# A minibinder against a VWA domain-containing protein

The target was a VWA domain-containing protein from a Chthoniobacterales bacterium. Its site consisted of an exposed β-strand edge, the helices on either side and several nearby loops.

Target sequence: MPLRSVPVQAALPLNDETYEPRNNTALLDAIGQTIDELGKSLAALPEKDRPGQVIVAILTDGLENASRRYAWTDVADRIKQQTAGYKWTFLFLGANQDAIATAAQLNIAAGNSASYVADAAGSAASHAAFSRKARALRRNSMGIASQEETADAAAPMATILQEEDGKQRKSR

Starting binder, 71 residues: MSKNSKFVIIILIFLKDIPSPGPLWIYSNSPNLTFDFEYDKDGKPKKITVKDEKSKKEKTFKLDGDKLELI

Co-folded model of the target and the binder:
Amino acid sequence: MPLRSVPVQAALPLNDETYEPRNNTALLDAIGQTIDELGKSLAALPEKDRPGQVIVAILTDGLENASRRYAWTDVADRIKQQTAGYKWTFLFLGANQDAIATAAQLNIAAGNSASYVADAAGSAASHAAFSRKARALRRNSMGIASQEETADAAAPMATILQEEDGKQRKSR
Amino acid sequence: MSKNSKFVIIILIFLKDIPSPGPLWIYSNSPNLTFDFEYDKDGKPKKITVKDEKSKKEKTFKLDGDKLELI
């Protein structure tokens, strides 16, 4: 019901105000628009009210072929700027493609990208790896990470994904 | 060494055989969030549950066509 401009909601865990559907059918347009909208909203806040950590996770089994508003260089430049200047973290999990090469084209660090197999086990592994990495990054930035989470925050995404993929495919 | 406790997590999901939903934007000050995905028979995510492991509160979003709907 309440539709709010991002990012007016602060402090409360898990609430409906954080859900805003968008009509995006092309990967580059979705990424570029998201960066622009979030960056504009955060810039409007006093520095003390800005989030201490921003994580943008891109999980895809598709290929870019339809973006009309943002070219590859438009998105890559924005990712570089937000990573270097504002310490945003971009995570990229791609299927049926060289995700590391694709993420590199977008200026996403190789350690923050991984390629998964586009089947049920690979999809489950990719999402488990995302959840593990995102939790570790949040807790590490707050100084409350366990030893395992400290390791996950530093580990290449591909390493975490390989571990999760092995779990999904092992016969028990 | 002050750490701002506010977090923004944005999840972009692009699925080649169905319309993709818009991004899911999550604002929180909780360090205890986990993400759990329920999958259909083809291995594509059908639901996303965001859970706070300390409070046990959770929100579940259904991927239905090009929409993420809180259920």

In the starting model, binder strand 1 paired with the target's backbone from Gln53 to Asp61. Strand 2 lay near target Tyr19 and Thr34, while strand 3 followed the target helix carrying His127 and Phe130.

All structures and binding outcomes here were computed, and none was measured experimentally. Each design was made from the best one so far, called the reference, and its replacements were kept only if it became the new reference. Replacements always refer to binder residues.

## Strand 1 and the contacts around target Tyr19

Design 1 was Val8Leu/Leu12Phe/Thr34Val. Val8 had packed against target Leu38 and Pro51, Leu12 against target Ile31 and Ile58, and Thr34 against target Arg135. The modelled interface was plausibly more stable afterwards, and this design became the reference. Phe12 kept the backbone pairing and added target Ala30, Thr34 and Val56, while Leu8 also reached target Leu12. Val34 only grazed the target, and binder Glu53 gained a salt bridge to target Arg135. Fuller packing between the target's strand and helix probably helped, although no replacement was tested alone.

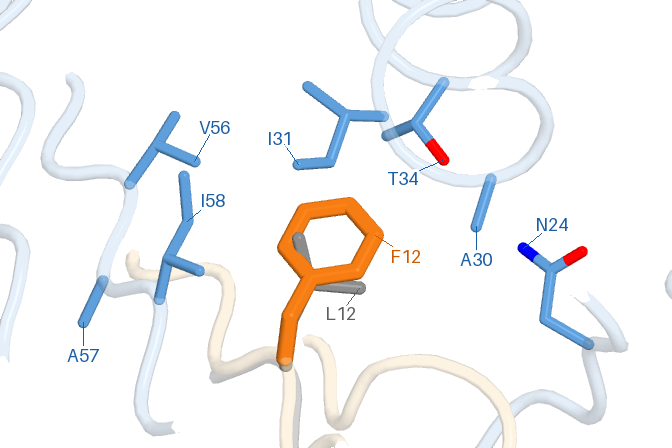
Leu12Phe beside target Ala30, Ile31, Thr34, Val56 and Ile58, with the old side chain in gray, the new one in orange and target residues in blue. Throughout, dashed lines are the polar contacts of just the one model drawn; the text counts only contacts that most of the models share.

Design 2, Val50Leu/Asp66Gly, changed a valine resting on target Tyr19 and an aspartate brushing target Asn23. The variant was predicted to bind about as well as the reference. Leu50 made no lasting contact, and Gly66 grazed target Pro21. The binder shifted and strand 2 lost its backbone bonds to target Glu20 and Arg22, suggesting that these were dispensable.

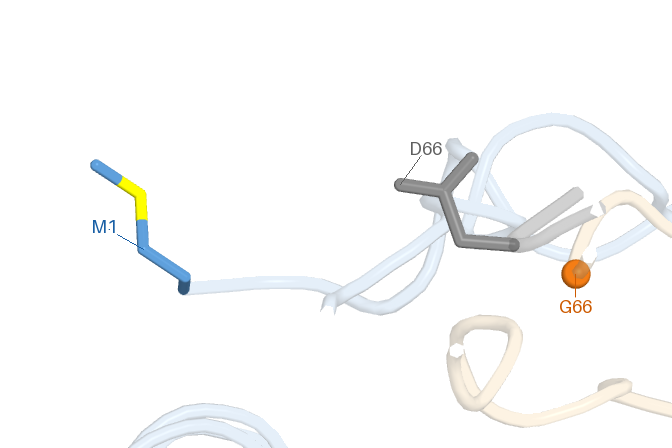
Asp66Gly, shown with target Met1.

Design 3 was Leu24Phe/Phe61Gln. Both old residues had touched target Pro21, and Phe61 also lay against target Tyr19. In the prediction, this pair underperformed the reference. Neither new side chain held a contact, and the pose moved. Exchanging an aromatic ring for a polar amide may have removed useful packing, though Phe24 could also have been responsible.

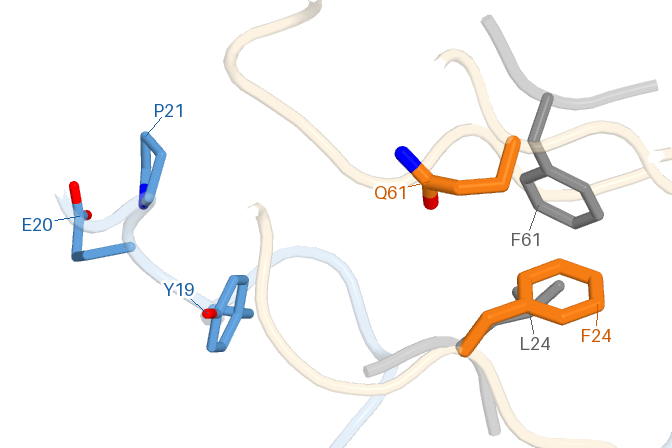
Phe61Gln and Leu24Phe near target Tyr19, Glu20 and Pro21.

Design 4 combined Ser2Lys/Leu8Ala/Trp25His. Ser2 had skimmed target Lys48, and Leu8 had packed on target Leu12, Leu38 and Pro51. Trp25 had covered target Arg22, Thr34 and Leu38. Built into the reference, the replacements were predicted to preserve binding. Lys2 had no stable partner and His25 made only glancing contacts, but Ala8 retained target Pro51 and the strand pairing. In the shifted pose, binder Ile10 and Tyr27 reached target Leu38, perhaps compensating for the smaller side chains.

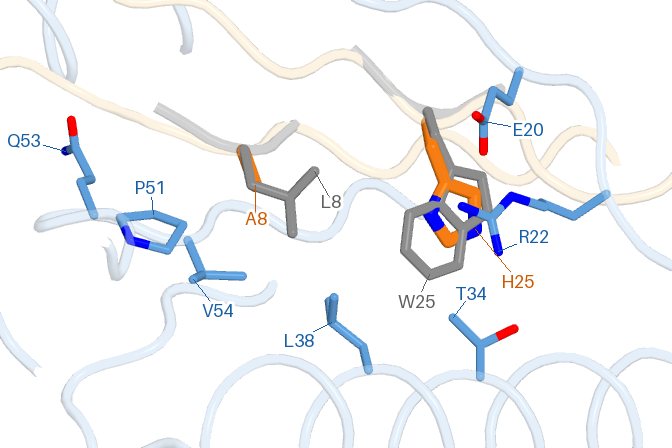
Trp25His and Leu8Ala among target Arg22, Thr34, Leu38 and Pro51.

## Strands 1 to 3 and their loops

Design 5, Leu8His/Phe35Trp, altered the leucine beside target Leu38 and Pro51 and the phenylalanine on target Phe130 and Ser131. The resulting interface was plausibly less stable in the model. His8 lost its backbone pairing and hydrogen-bonded to target Arg138, while Trp35 left target Phe130 for Ala134. Binder Phe7 now touched target Pro51, and binder Ile9 touched target Leu38. Strand 1 seemed to have slipped out of register, possibly because the polar imidazole suited that hydrophobic spot poorly.

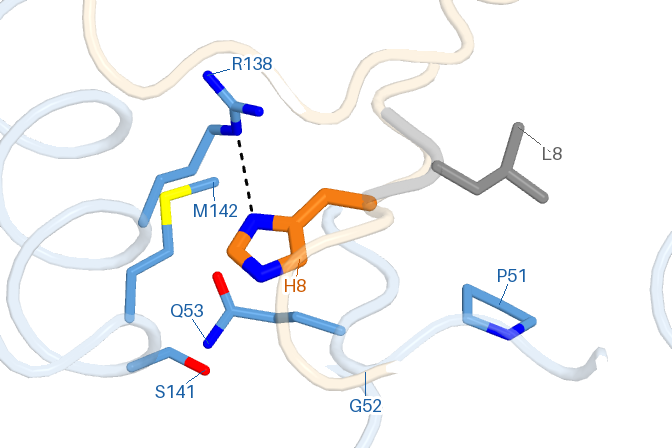
Leu8His with target Gly52, Gln53, Arg138 and Met142, the old binder superimposed on the new pose.

Design 6 was Tyr27His/Pro45Leu. Tyr27 had packed on target Leu14 and Pro51 and hydrogen-bonded to the Leu14 backbone, and Pro45 had rested on target His127. This variant was expected to bind worse. Leu45 still met target His127, but His27 only skimmed the target, and binder Lys44 lost its salt bridge to target Asp61. The shorter ring may have lacked tyrosine's reach, or removing proline may have loosened the Lys44 loop.

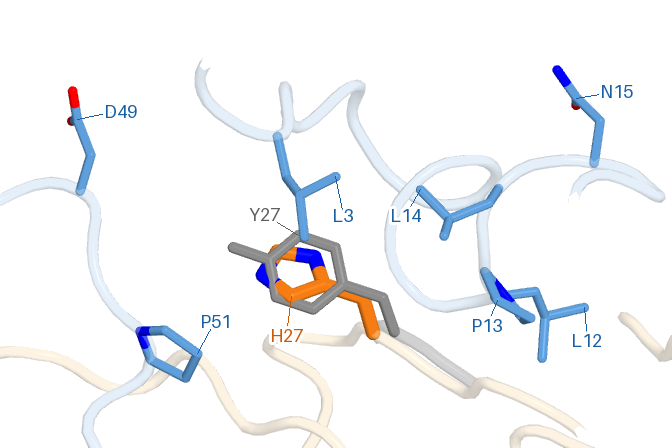
Tyr27His near target Leu12, Pro13, Leu14 and Pro51.

Design 7 carried Ser20His/Trp25Ile/Pro45Val. Ser20 had lightly touched target Asn24, Trp25 had spanned target Arg22, Thr34 and Leu38, and Pro45 had met target His127. The set fell short of the reference in predicted binding. His20 gained target Thr25, but Ile25 had no sustained contact and Val45 hardly reached target His127. Lost packing was a likely cause, although design 4 had shown that losing the tryptophan need not be costly.

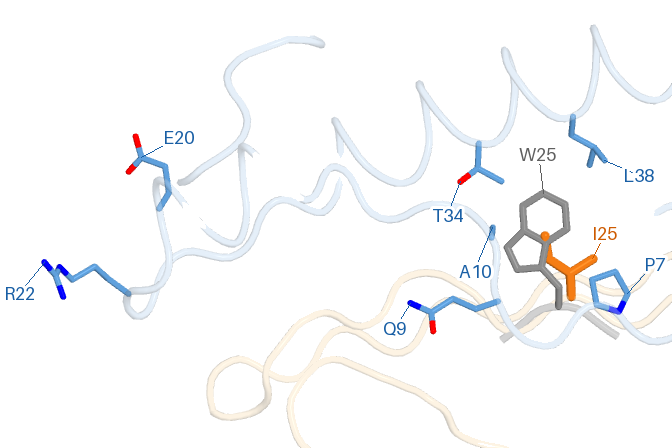
Trp25Ile with target Glu20, Arg22, Thr34 and Leu38.

Design 8, Asn4Ile/Glu53Arg, replaced two polar residues. Asn4 had hydrogen-bonded to the backbone of target Asp49 and Arg50, and Glu53 had formed a salt bridge with target Arg135. Introduced into the reference, the pair loosened binding in the prediction. Ile4, whose side chain cannot hydrogen-bond, lost contact, and Arg53 placed a positive charge beside target Arg135. Either the missing bonds or the repulsion could have explained the result.

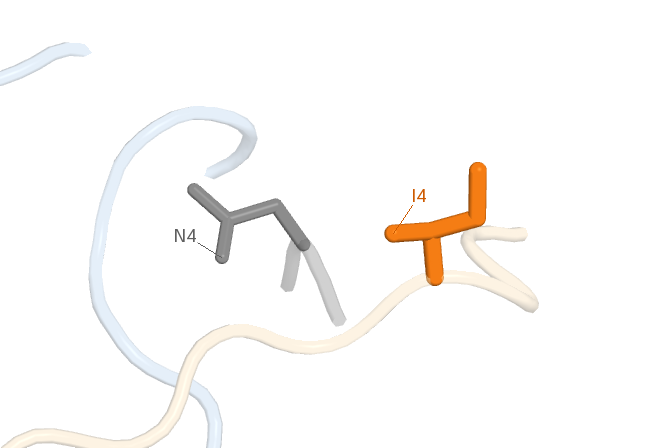
Asn4Ile, with the old binder superimposed on the new pose and no target residue near enough to draw.

## The groove beside target Thr34 and its surroundings

Design 9 was Phe12Glu/Ser28Asn/Asn32Asp. Phe12 had filled the groove lined by target Ala30, Ile31, Thr34, Val56 and Ile58. Ser28 had hydrogen-bonded to target Glu17 and Arg138, and Asn32 to target Arg139. The computed interface was plausibly less stable. Glu12 hydrogen-bonded to target Thr34 but kept little of the packing. Asn28 bonded to target Tyr19, and Asp32 formed salt bridges with target Arg135 and Arg139. These polar gains apparently did not repay the cost of putting a carboxylate in a largely nonpolar groove.

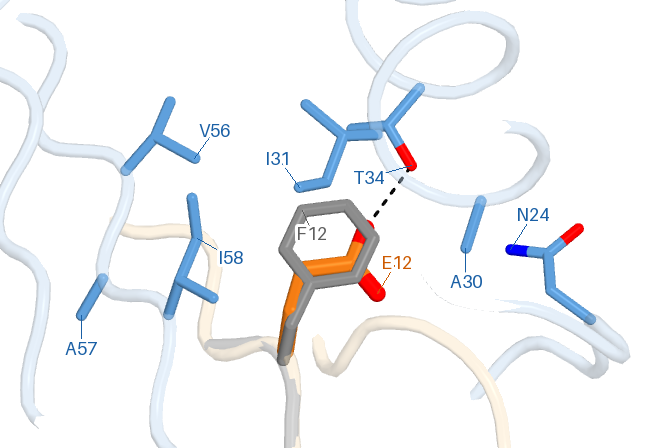
Phe12Glu among target Ala30, Ile31, Thr34, Val56 and Ile58.

Design 10, Phe12Tyr/Pro23Gln/Leu68Ala, changed the same groove residue, a proline lying against target Arg22 and a leucine grazing target Pro21 and Asn23. The variant was predicted to bind far worse. Tyr12 hydrogen-bonded to target Thr34 but lost target Ile31, Val56 and Ile58. Gln23 made only faint contacts, and Ala68 made none that lasted. The added hydroxyl may have kept the ring from seating deeply, though the other replacements could have contributed.

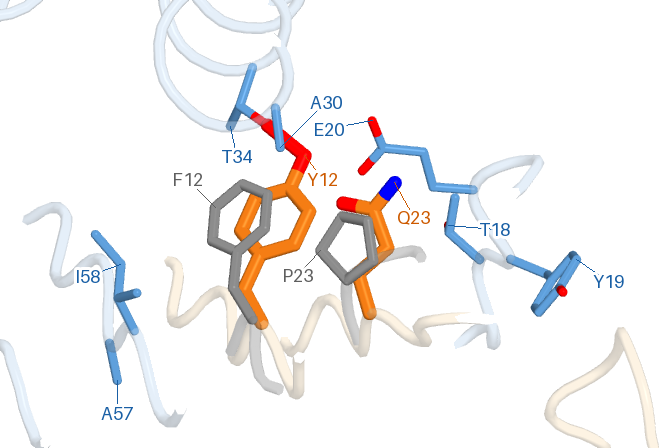
Phe12Tyr and Pro23Gln with target Tyr19, Glu20, Ala30, Thr34 and Ile58.

Design 11 was Leu8Ser/Ser28Phe/Val34His. Leu8 had sat against target Leu12, Leu38 and Pro51, Ser28 had bonded to target Glu17 and Arg138, and Val34 had brushed target Ser131 and Arg135. Its predicted binding fell far below that of the reference. The model found no reliable placement, so new contacts could not be assigned. Since alanine had been tolerated at position 8, small size alone seemed an unlikely cause. Serine's polarity or the bulk added at positions 28 and 34 may have mattered.

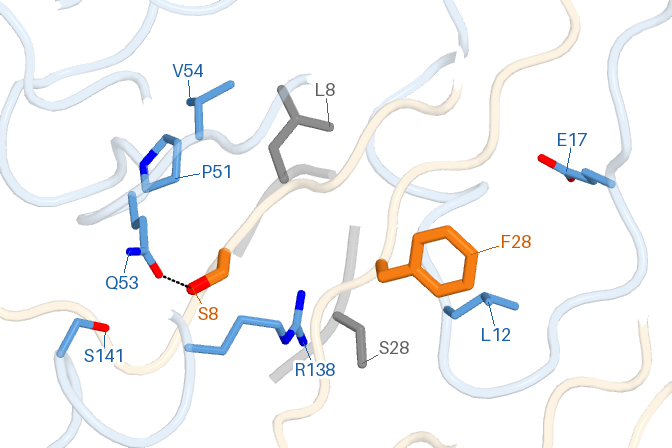
Leu8Ser and Ser28Phe near target Leu12, Glu17, Pro51 and Arg138.

Design 12 combined Ser2Lys/Phe12Glu/Trp25Met. Ser2 had just reached target Lys48, while Phe12 and Trp25 had both packed on target Thr34 and nearby hydrophobic residues. Placed in the reference, these replacements were expected to weaken binding. The pose shifted, Lys2 found no regular partner and Met25 touched target Leu14. Glu12 again bonded to target Thr34 while losing target Ala30, Ile31 and Val56, which reinforced the inference that the groove favored a nonpolar side chain.

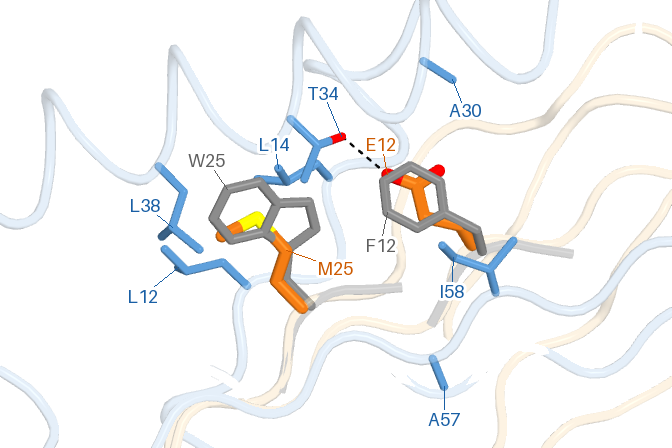
Phe12Glu and Trp25Met with target Leu14, Ala30, Thr34, Leu38 and Ile58.

Design 13 was Phe7Tyr/Ile10Tyr/Gly22Pro. Phe7 had packed on target Gln53 and Arg138, Ile10 on target Thr34 and Val56, and Gly22 had formed a backbone bond with target Arg22. The modelled interface was plausibly as stable as before. Both tyrosines kept their predecessors' contacts, and Tyr10 added target Leu38. Pro22, which has no backbone NH, lost contact as the binder shifted. Positions 7 and 10 apparently had room for a hydroxyl-bearing ring.

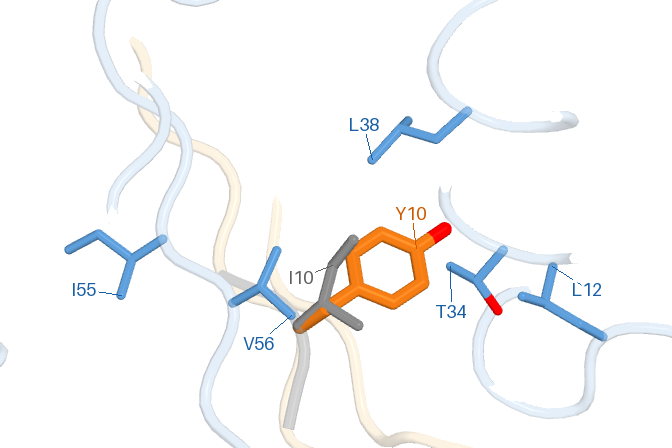
Ile10Tyr beside target Thr34, Leu38, Ile55 and Val56.

## Strands 1 to 3 and the flanking helices

Design 14, Leu8Arg/Ile26Glu, changed the leucine on target Leu12, Leu38 and Pro51 and an isoleucine on target Tyr19. The variant was predicted to bind much worse, and no dependable pose emerged. Both replacements put charges where hydrophobic packing had been, which probably disrupted the interface, but their effects could not be separated.

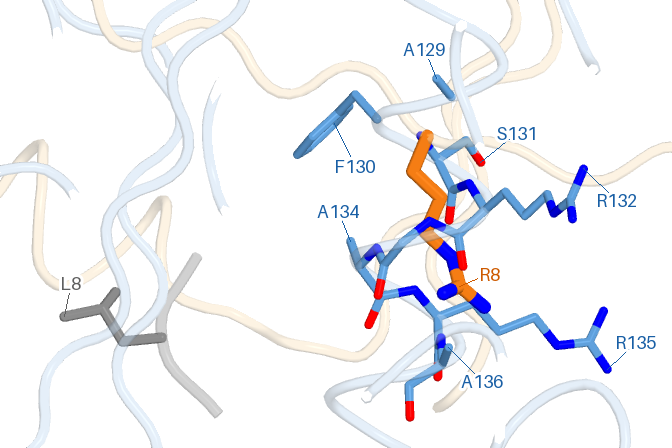
Leu8Arg, with the variant superimposed on the earlier design's pose, near target Phe130, Ser131, Ala134 and Arg135.

Design 15 was Ile9Gln/Leu33Ile/Lys59Ile. Ile9 had packed on target Ile55, Leu33 had skimmed target Tyr19 and Arg135, and Lys59 had lain against target Tyr19. The set underperformed the reference by a wide margin in the prediction. Gln9 still touched target Ile55, both Gln9 and the Ile33 backbone bonded to target Arg138, and Ile59 lost contact. The pose shifted, with strand 2 losses like those tolerated in design 2. Burying an amide may have been costly, but the contacts did not explain so large a drop.

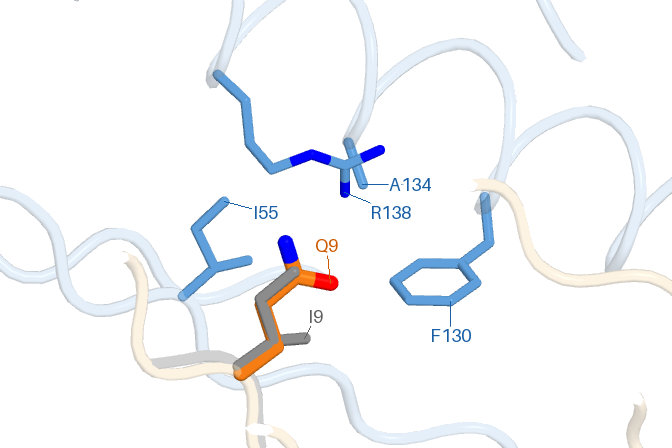
Ile9Gln among target Ile55, Phe130, Ala134 and Arg138.

Design 16 was Pro23Ile/Leu68Ile. Pro23 had packed against target Arg22 and shared a backbone bond with it, while Leu68 had brushed target Pro21 and Asn23. Engineered into the reference, the pair was predicted to tighten binding, and this design became the new reference. Ile23 only grazed target Ala30, and Ile68 held no contact. Nearby, binder Ser20 settled on target Thr25 and binder Pro21 on target Leu27 and Ala30, as strand 2 released target Glu20 to Arg22. The benefit was probably indirect, perhaps because removing proline let the preceding loop repack.

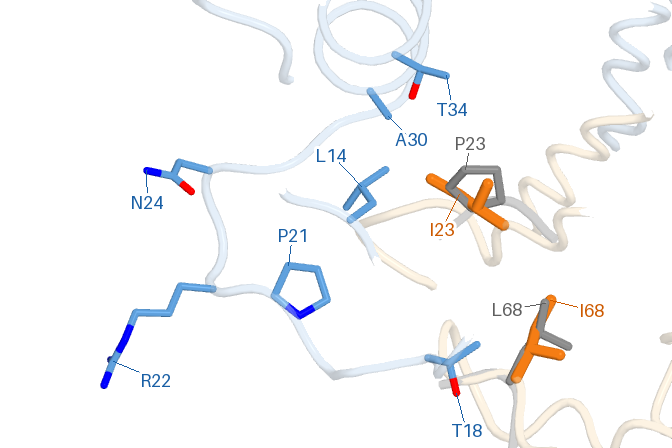
Pro23Ile and Leu68Ile, shown with target Pro21, Arg22, Asn24 and Ala30.

Design 17 was Trp25Ile/Ile26Val. In the new reference, Trp25 had packed on target Leu12, Thr34 and Leu38, whereas Ile26 had no regular target partner. The computed interface was plausibly much less stable. Ile25 merely brushed target Thr18, and Val26 target Tyr19. The binder shifted, and its Lys16 and Ser20 lost packing on target Asp61 and Thr25. As in design 7, isoleucine seemed unable to cover the helix face that the broad indole had reached.

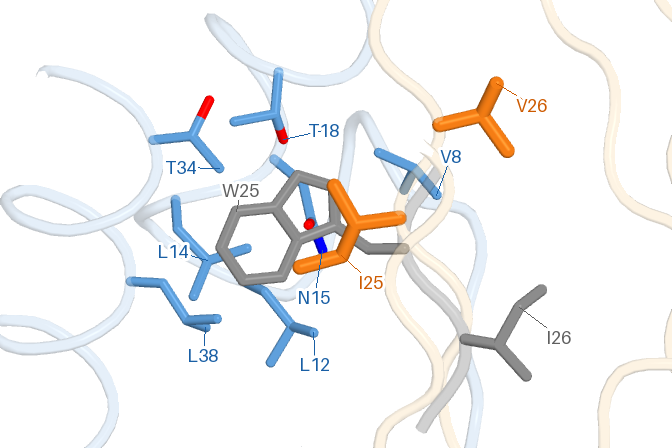
Trp25Ile and Ile26Val near target Leu12, Thr18, Thr34 and Leu38.

Design 18 was Leu33Phe/Phe35Ile/Gly43Ile. Leu33 had grazed target Arg135, Phe35 had packed on target Phe130 and Ser131, and the Gly43 backbone had bonded to target Ser123. This variant was expected to bind far worse. Phe33 gained target Arg138, while Ile35 kept target Phe130 but lost its packing on Ser131. Ile43 met target Asp119 and Ala120, and both it and binder Tyr39 lost contacts with target Ser123. A branched residue may have distorted the glycine loop, and losing the ring at position 35 may have added to the cost.

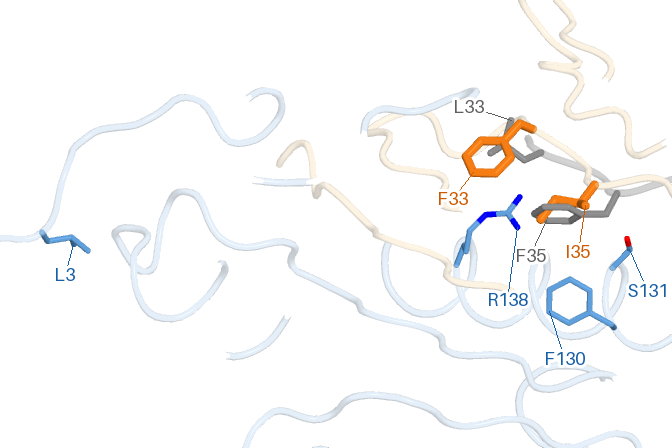
Phe35Ile and Leu33Phe with target Phe130, Ser131 and Arg138.

## The interface as a whole

Design 16 was the best overall, with a confidently modelled interface and better predicted binding than the start. It carried Val8Leu/Leu12Phe/Thr34Val from design 1 together with Pro23Ile/Leu68Ile.

Final sequence: MSKNSKFLIIIFIFLKDIPSPGILWIYSNSPNLVFDFEYDKDGKPKKITVKDEKSKKEKTFKLDGDKIELI

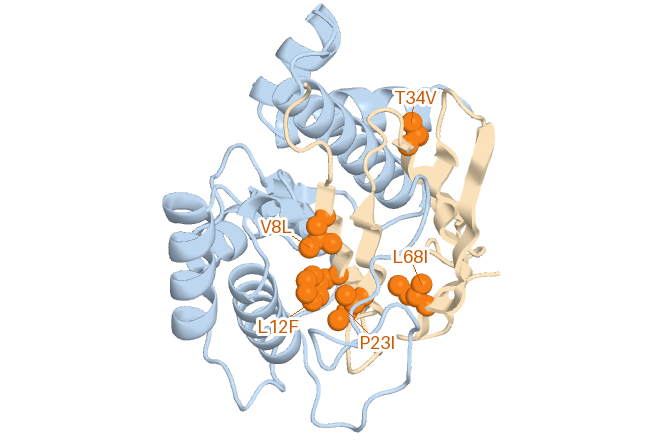
The whole final complex, with the target in pale blue, the binder in pale orange and side chains that differ from the start as orange spheres.

## What the target wants from a binder

The predictions favored a binder strand paired in register with the target's exposed strand and lined with nonpolar side chains. Phenylalanine suited binder position 12, in the groove between target Ile31 and Ile58. Leucine, or alanine in one design, suited position 8 beside target Pro51. Designs with polar or charged residues at positions 8, 9 or 12 all fared worse, whereas positions 7 and 10 accepted tyrosine.

On one flank, the models favored Trp25 over target Thr34 and Leu38, Tyr27 near target Pro51, and Ile23 with binder Pro21 resting on target Leu27 and Ala30. Backbone bonds to target Glu20 and Arg22 appeared optional. On the other flank, binder Phe35, Phe37 and Tyr39 covered the helix bearing target His127 and Phe130, supported by the loop holding binder Gly43 and Pro45. At the rim, binder Asn4 bonded to the backbone of target Arg50, and binder Lys44 and Glu53 complemented target Asp61 and Arg135.

Because every design combined replacements, these preferences remained inferences. The predictions argued against trading hydrophobic packing for hydrogen bonds, putting isoleucine at position 25, adding bulk at position 43, or placing a positive charge beside target Arg135.